The target was a bacterial DNA polymerase, or possibly a single domain of one, and the binder was a three-helix miniprotein of 72 residues.

Target sequence: MNQPIVWVHGDCLSPKNPALQEYANAPAVWVWDDALITEWQLSLKRLTFIYECLLELPVVIRRGDVAQEILAFSQEHNANLVVTAASPSPRFNDICKQIEHSVAVEVLEVEPFFEYDGYIDLKRFSRYWKVAEKYVFE

Starting binder: NEEEEEERREVMRELEKVLKRIAKLYGGSGEDSEEEVKFTLKRAKKLDFKKLLQLFDFFKEIAPFLEQKQQQ

Structure prediction before any mutation:
Amino acid sequence: MNQPIVWVHGDCLSPKNPALQEYANAPAVWVWDDALITEWQLSLKRLTFIYECLLELPVVIRRGDVAQEILAFSQEHNANLVVTAASPSPRFNDICKQIEHSVAVEVLEVEPFFEYDGYIDLKRFSRYWKVAEKYVFE
Amino acid sequence: NEEEEEERREVMRELEKVLKRIAKLYGGSGEDSEEEVKFTLKRAKKLDFKKLLQLFDFFKEIAPFLEQKQQQ
């Protein structure tokens, strides 16, 4: 029986993450993206918020090159599948392509929030990877 | 109890020092980074001691990493 791993990222940082729910017994990993940390994308407020969320999730926390850390985690668990929630970010797509050279990736669609829940979640969970949008003044 | 509360106060002081180191790296990125340090400290005060230590260890780990990358 193949054992999947779950990749949790900042665009779906919730216990309602479909990968966490559907694969509740699989090992799960979060990777702090060194590129985002060094490129001004994660303020102290965002780092604090993200870390608070991670303390309540069943994930192993890594830091570095996201694709490389996920592949290392998959090898540690002899996994032949990485399961993750969808993200609209081009960087997410690039990371998935890098992983797919070695391990299959299953991307699960995120259930739309109800109007009032989605509004609140959007304010609190602004897009984790804003690399496609350049911010000169934030 | 009292021993844990004293350790907690010391961790909070050390956390503040680390957060100020990180905030200096973001200096000039909008409003004073002092507000962000206060935000994090306020959230940290609400954590139980085990989680507070985990948060502190995280910031302690990334501070030198950020300092090194800024110099490159």
């Amino acid at each position: 029986m193949n054992q999947p791993i779950v990749w949790v990222h900042g665009d779906c940082l919730s216990p309602k993450n479909p990968a966490l729910q559907e694969y509740a017994n699989a090992p799960a990993v979060w990777v702090w993206d060194d590129a985002l940390i060094t490129e001004w994308q994660l303020s102290l407020k965002r780092l604090t918020f993200i870390y608070e969320c991670l303390l309540e999730l069943p994930v192993v926390i890594r830091r570095g090159d996201v694709a490389q850390e996920i592949l290392a985690f998959s090898q540690e668990h002899n996994a032949n599948l990485v399961v993750t929630a969808a993200s609209p970010s081009p960087r997410f797509n690039d990371i998935c392509k890098q992983i797919e050279h070695s391990v299959a990736v299953e991307v699960l669609e995120v259930e739309p929030f109800f109007e009032y829940d989605g509004y609140i979640d959007l304010k609190r969970f602004s897009r984790y990877w804003k690399v496609a949008e350049k911010y000169v003044f934030e | 109890n009292e021993e844990e509360e004293e350790e907690r106060r010391e961790v909070m002081r050390e956390l503040e020092k680390v957060l100020k180191r990180i905030a200096k790296l973001y200096g000039g990125s909008g409003e004073d980074s002092e507000e962000e340090v206060k935000f994090t400290l306020k959230r940290a005060k609400k954590l139980d001691f085990k989680k507070l230590l985990q948060l502190f260890d995280f910031f302690k780990e990334i501070a030198p990493f950020l300092e090194q990358k800024q110099q490159q």

The site centred on a helical stretch of the target, where Leu44, Leu47, Tyr51 and Leu55 offered nonpolar surface alongside Lys45, Thr48, Glu52 and Glu56. Next to it lay a loop carrying Trp40, Leu42 and Ser43, a helical segment with Asp34, Ile37 and Thr38, and the strand residues Trp32, Ile61 and Arg63. Every structure and outcome here came from computation, and none from a laboratory measurement. Each mutant was made from the incumbent, the best design up to that point, and compared with it.

L25P came out behind in the prediction. Neither leucine nor proline at this position in the binder's first helix made steady contact with the target. Elsewhere, binder Leu19 reached target Leu44, while binder Gln54 lost its packing on target Leu55. Proline lacks the backbone NH that a helix needs, so the cost probably arose within the binder's own fold.

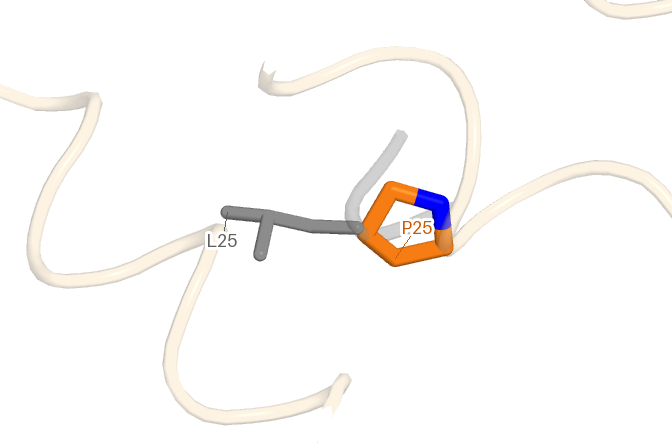
L25P is shown with the old side chain gray and the new one orange; target residues, blue in the close-ups, are too distant to appear here. In every panel, a dashed line is a polar contact in that particular model; only those that persist from model to model count as bonds in the text.

Q54R made the modelled interaction much stronger. In the binder's third helix, Gln54 had rested against target Leu55 and hydrogen-bonded through its backbone to target Tyr51. Arginine kept these contacts and also packed against Tyr51. No salt bridge appeared, so the likely benefit was a long side chain with a flat tip covering more of an aromatic surface. This mutant became the incumbent.

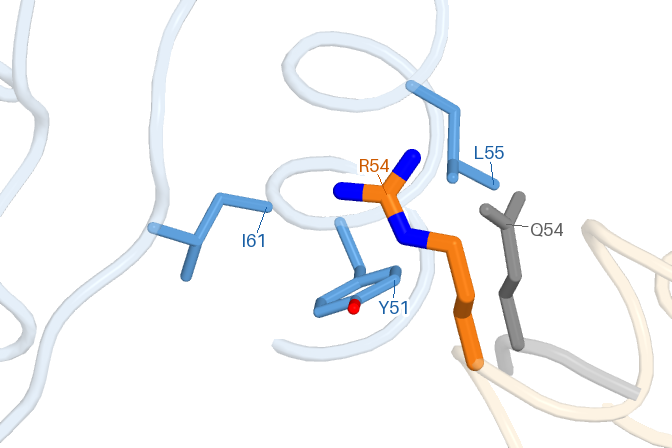
Q54R is shown with target Tyr51, Leu55 and Ile61.

T40S left the prediction about level and was not kept. Serine, in the second helix, preserved threonine's hydrogen bond and packing with target Thr48 and added a bond to the backbone of target Leu44, while binder Phe39 slipped off Thr48. Threonine's methyl group appeared dispensable.

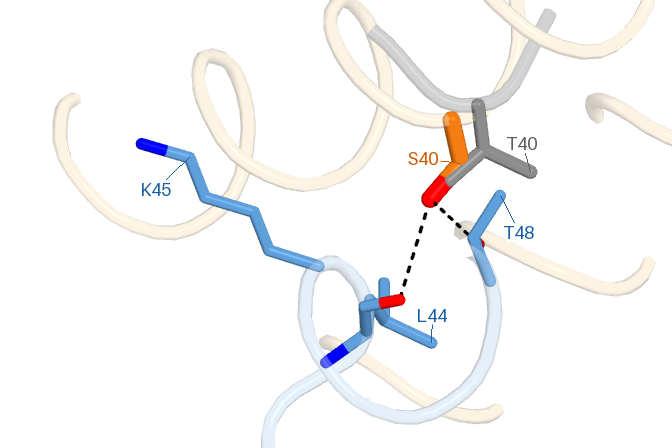
T40S is shown with target Leu44, Lys45 and Thr48.

Y26H+R43N underperformed badly in silico. Like the tyrosine before it, binder His26 lay against target Gln41, Leu42 and Ser43 and bonded to the Leu42 backbone, and it added a bond to that of Gln41. Binder Arg43 had packed on target Thr48 and formed a salt bridge with Glu52, whereas the shorter, neutral asparagine reached only Glu52, with a hydrogen bond replacing the bridge. Losing the charge pair was a plausible cause, though the smaller ring at 26 may also have mattered.

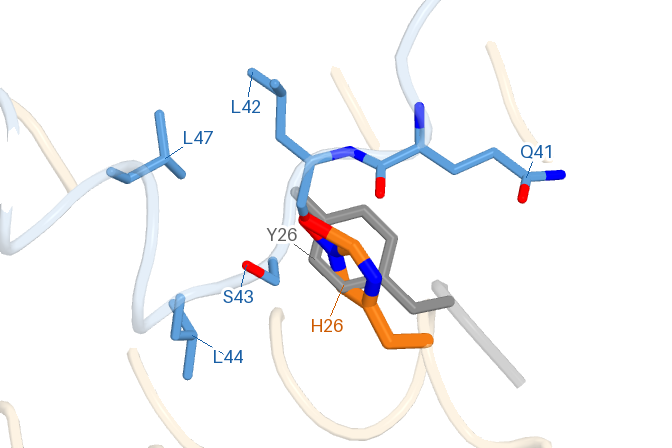
Y26H is shown with target residues Gln41 through Leu44 and Leu47.

F59Q fell far behind, and the model could no longer place the binder with confidence. Phe59, in the third helix, had packed against target Leu44 and Leu47. A polar amide is costly to bury among leucines, which suggested that this ring was a hydrophobic anchor.

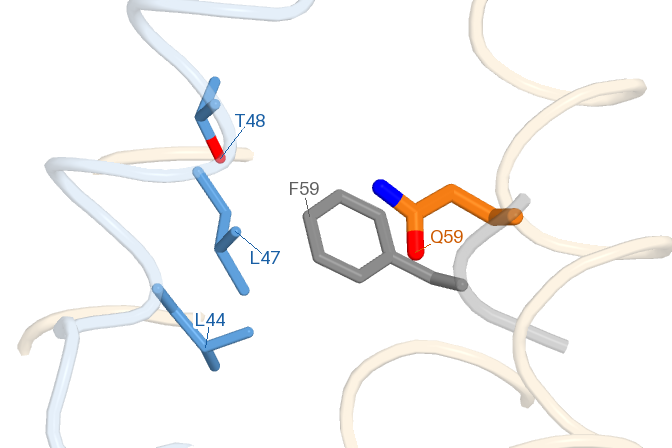
F59Q is shown with target Leu44, Leu47 and Thr48.

G28Y+E36Q came out ahead in the prediction and took over as the incumbent. Gly28, in a binder loop, had made no steady contact, but tyrosine there packed on target Leu44 and hydrogen-bonded to its backbone. At binder position 36, glutamine kept glutamate's packing on target Leu44 and Lys45, while the hydrogen bond moved from the backbone of Leu44 to that of Lys45. Binder Glu35 also gained packing on Lys45. Fuller coverage of Leu44 may explain the gain, but neither substitution was tested alone.

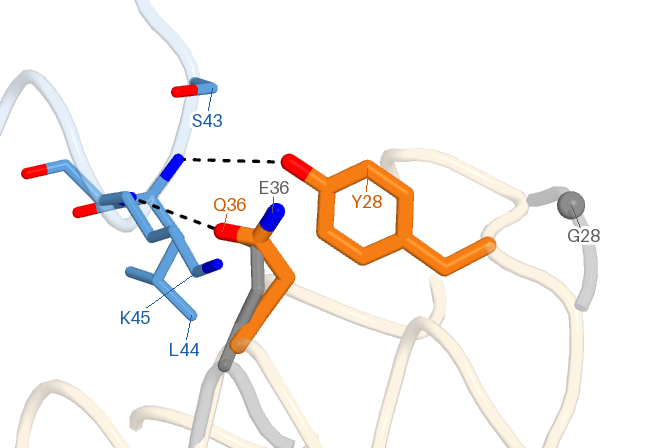
G28Y+E36Q is shown with target Ser43, Leu44 and Lys45.

With F39W+F65L, the predicted interaction hardly changed, and the incumbent stayed. Binder Trp39 lay on target Lys45 and Thr48 as phenylalanine had. In the third helix, Leu65 held on to target Asp34 and Thr38 but lost Ile37, and binder Glu35 stopped packing on Lys45. Both positions seemed to accept another hydrophobic side chain.

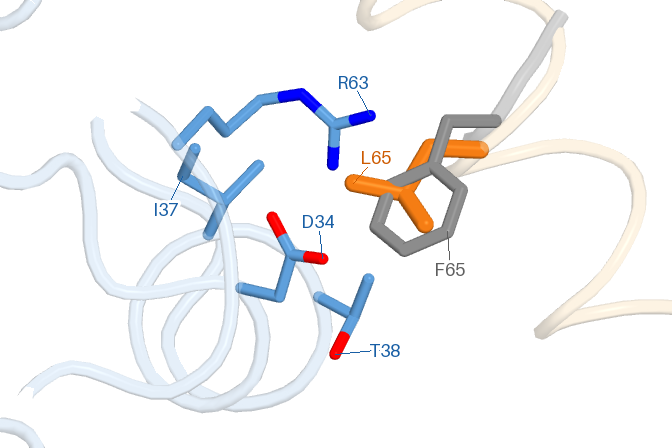
F65L is shown with target Asp34, Ile37, Thr38 and Arg63.

F39L+R54L was expected to hurt severely, and it yielded no reliable bound structure. It removed the binder's ring from target Lys45 and Thr48, and its arginine from target Tyr51 and Leu55. Leucine offers neither a flat face nor arginine's reach, but the damage could not be divided between the two substitutions.

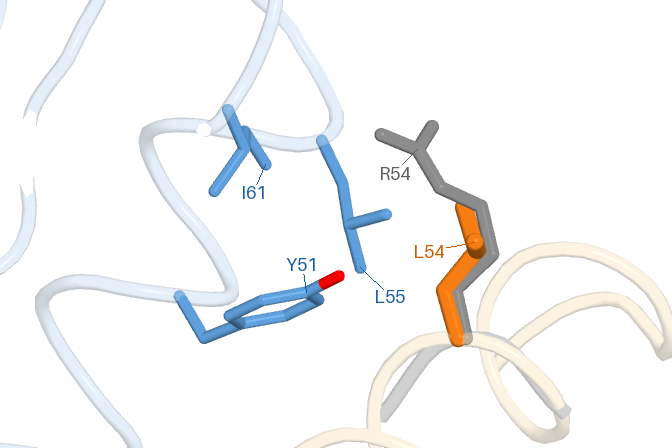
R54L, overlaid on the incumbent's pose, is shown with target Tyr51, Leu55 and Ile61.

L19Y+F58W roughly tied with the incumbent and was set aside. Binder Tyr19 added target Thr48 to leucine's contact with Leu44. Binder Trp58 kept target Trp32 and Tyr51, gave up Leu47, and reached Ile61 and Arg63. The binder shifted on the target, gaining some packing but losing other contacts, including the hydrogen bond from its Thr40 to target Thr48. The larger rings apparently rearranged the interface without improving it.

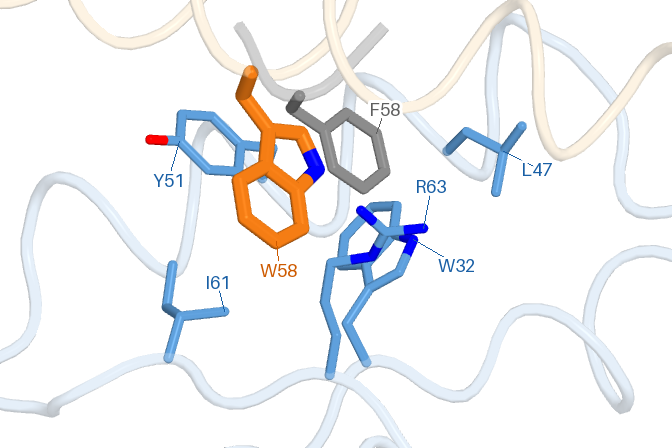
F58W is shown with target Trp32, Leu47, Tyr51, Ile61 and Arg63.

T40V+F65L made no clear difference in silico and was not adopted. Binder Val40, with no hydroxyl, lost the hydrogen bond to target Thr48 but packed on both Thr48 and Leu44. Binder Leu65 again fell short of target Ile37, while binder Phe39 and Phe59 lost target Thr48 and Leu44, respectively. The hydrogen bond at position 40 therefore did not look essential.

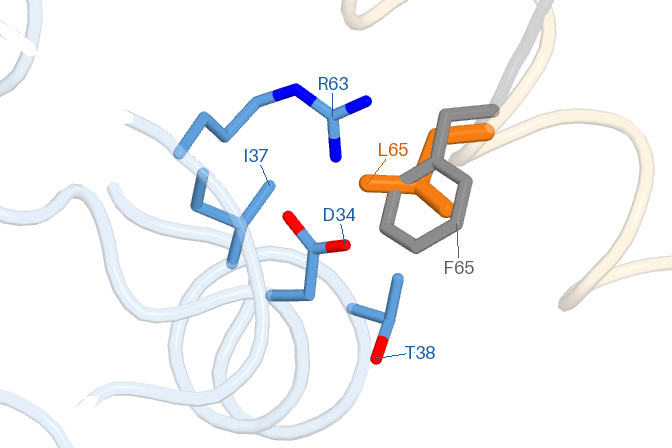
F65L is shown with target Asp34, Ile37, Thr38 and Arg63.

F39Y+E61Y weakened the modelled interaction. Binder Tyr39 kept phenylalanine's contacts with target Lys45 and Thr48. Binder Glu61 had formed a salt bridge with target Arg63, and tyrosine instead packed on that arginine and hydrogen-bonded to it and to target Asp34. These neutral contacts may have been a poor trade for a charge pair, although the new hydroxyl at 39 could not be cleared of blame.

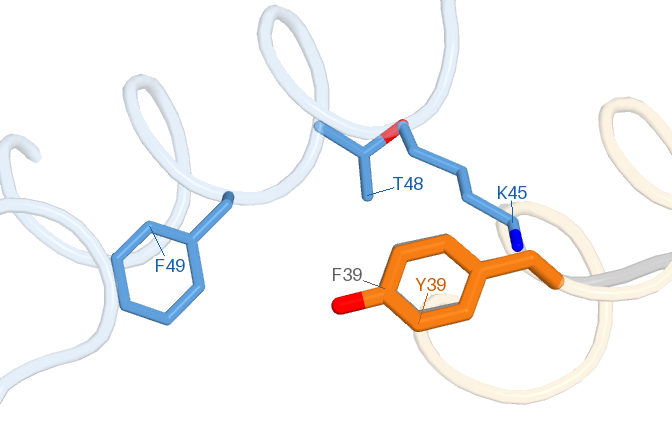
F39Y is shown with target Lys45, Thr48 and Phe49.

Y26M+R54K also came out behind in the prediction. Binder Tyr26 had covered target Trp40, Leu42 and Ser43 and bonded to the Leu42 backbone. Methionine touched only Ser43 and Leu44, and the bond was gone. Binder Lys54 retained arginine's contacts with target Tyr51 and Leu55, so the visible loss was at the target's loop, though lysine may have contributed too.

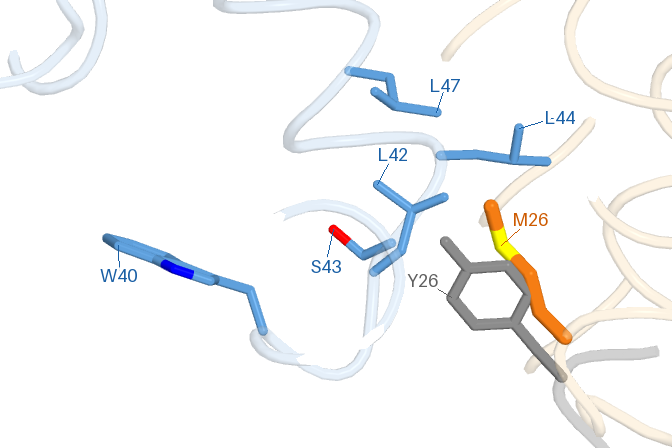
Y26M is shown with target Trp40, Leu42, Ser43, Leu44 and Leu47.

T40S, now on the incumbent carrying Tyr28 and Gln36, was again neutral in the model and was not retained. Serine kept the packing and hydrogen bond with target Thr48, and binder Phe39 once more lost touch with that residue. The tolerance for serine thus held in a second background.

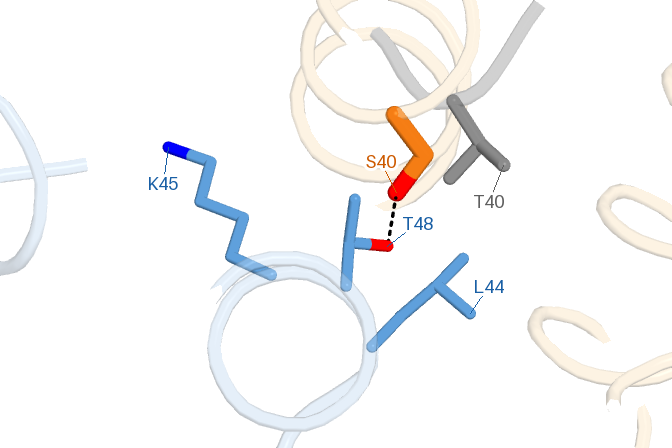
T40S is shown with target Leu44, Lys45 and Thr48.

V11I+T40V underperformed in silico. Binder position 11, in the first helix, had no steady target contact with either side chain. Val40 again exchanged the hydrogen bond to target Thr48 for packing on Leu44, and binder Leu47 lost target Leu55. Since T40V had been tolerated alongside F65L, isoleucine may have disturbed the binder's internal packing, but the contacts did not settle the cause.

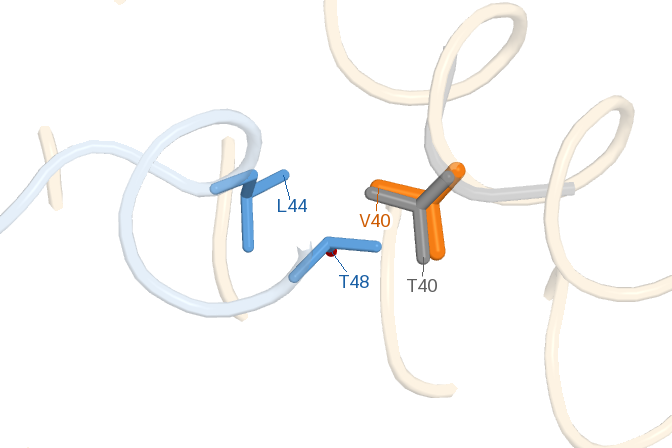
T40V is shown with target Leu44 and Thr48.

Y26F+Q36Y was expected to hurt a great deal. Binder Phe26, lacking the hydroxyl, lost the bond to the backbone of target Leu42 and packed on Trp40, Ser43 and Leu44. Binder Tyr36 stayed on target Leu44 but left Lys45 to pack on and bond with Thr48. The binder moved, and its Glu35 and Phe39 both lost Lys45, breaking the Glu35 salt bridge. New contacts from binder Tyr28 to Lys45 and from binder Arg54 to the backbone of target Val59 evidently did not compensate. Either the missing hydroxyl or the bulk at 36 could have caused the shift.

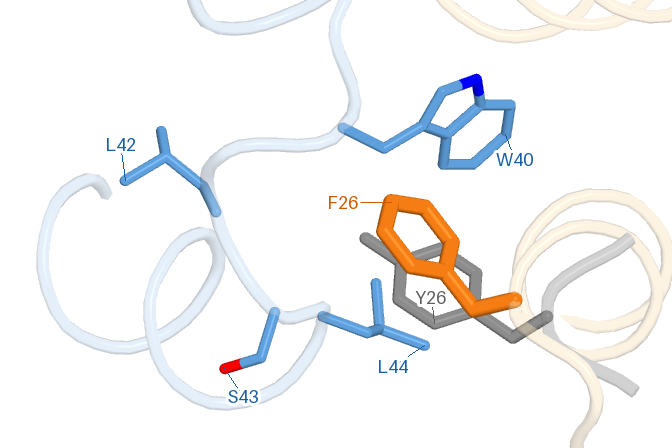
Y26F is shown with target Trp40, Leu42, Ser43 and Leu44, with the old binder overlaid on the new pose.

For E61K+F65E, the modelled interaction got weaker. Binder Lys61 lost the salt bridge to target Arg63, holding it only by a backbone hydrogen bond. Binder Glu65 made no steady contact where phenylalanine had covered target Asp34, Ile37 and Thr38. The pose changed, taking binder Tyr26 from target Leu42 and Ser43 over to Trp32 and Asp34. Each substitution put a charge near a like charge on the target, so repulsion was a reasonable explanation.

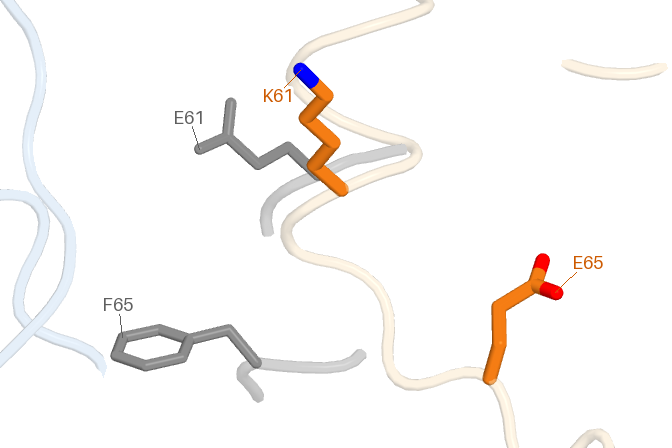
E61K+F65E is shown with the old binder overlaid on the new pose and no target residue near enough to draw.

F39W alone performed about as well as the incumbent in the prediction and did not replace it. Tryptophan covered the same target residues, Lys45 and Thr48, so its extra ring apparently found nothing useful to add. This also suggested that the earlier tie for F39W+F65L had not hidden a gain cancelled by a loss.

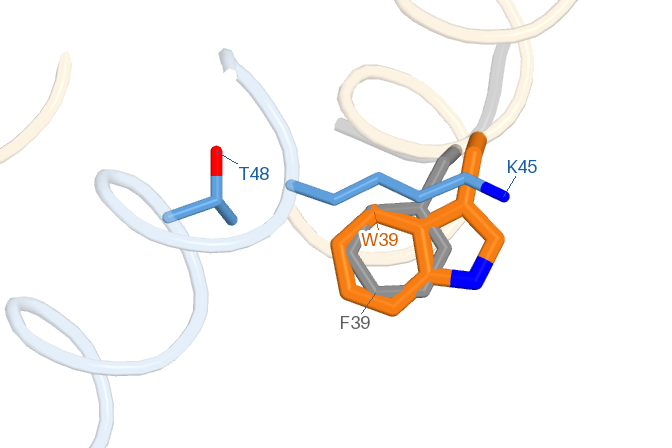
F39W is shown with target Lys45 and Thr48.

L19R+L66F came out far behind in silico, with no dependable placement of the binder. Binder Leu19 had packed on target Leu44, and binder Leu66 on target Ile37 and Trp40. A charge against Leu44 seemed the likelier problem, given that tyrosine had been tolerated at 19, but crowding by the ring at 66 was also possible.

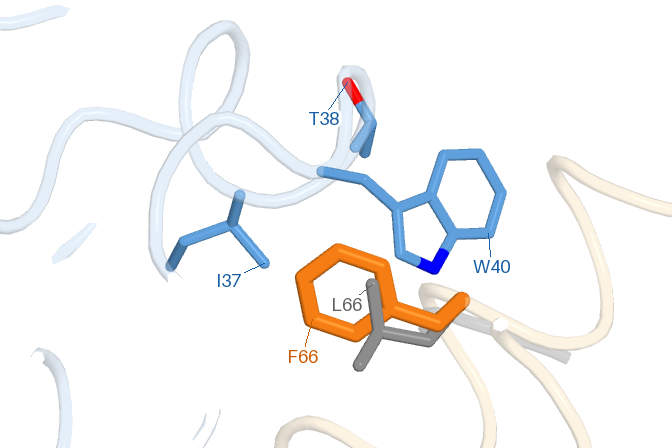
L66F, overlaid on the incumbent's pose, is shown with target Ile37, Thr38 and Trp40.

R43K+R54K was expected to hurt, although both substitutions conserved charge. Binder Lys43 kept the packing on target Thr48 and Glu52 and the salt bridge to Glu52. Binder Lys54 still packed on target Tyr51 and Leu55 but lost the backbone hydrogen bond to Tyr51. With so little change in contacts, arginine's broad guanidinium group may have mattered beyond its charge at one or both positions.

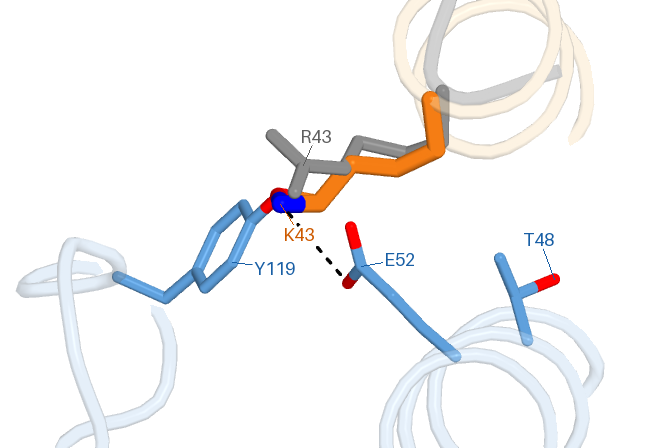
R43K is shown with target Thr48, Glu52 and Tyr119.

The best design overall carried G28Y+E36Q+Q54R. It came out far ahead of the starting binder in the prediction, and its interface was modelled with confidence.

Final binder: NEEEEEERREVMRELEKVLKRIAKLYGYSGEDSEEQVKFTLKRAKKLDFKKLLRLFDFFKEIAPFLEQKQQQ

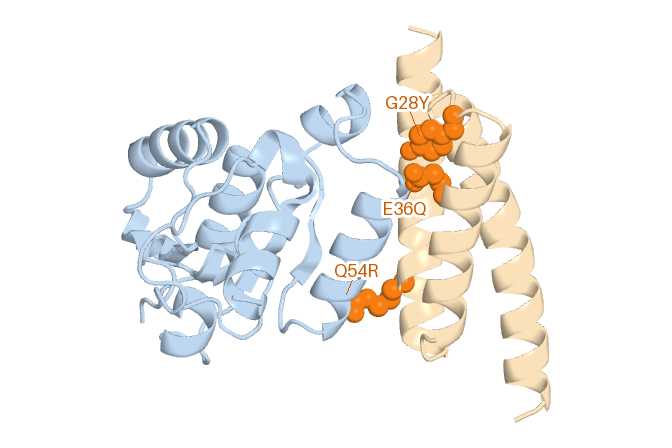
The final complex is shown with the target pale blue, the binder pale orange and the side chains that differ from the start as orange spheres.

The predictions favored a binder that covered the target's Leu44 and Leu47 with nonpolar groups, notably binder Phe59, supported by Leu19 and Ile22 on Leu44 and an aromatic ring at 58. Arginine at binder position 54, lying across target Tyr51 and Leu55, was the clearest single gain. Around the target's loop and Lys45, they favored binder Tyr26 bonding to the target backbone and the pairing of Tyr28 with Gln36. The preferred design also matched charges, setting binder Glu35, Arg43, Lys51 and Glu61 against target Lys45, Glu52, Glu56 and Arg63, respectively.

There was latitude for phenylalanine or tryptophan at binder position 39, threonine or serine at 40, and phenylalanine or leucine at 65. The predictions argued against proline in the first helix and a polar side chain at 59. Less firmly, because these substitutions came in pairs, they argued against replacing binder Tyr26, Arg43, Arg54 or Glu61, and against putting a charge at 19 or 65.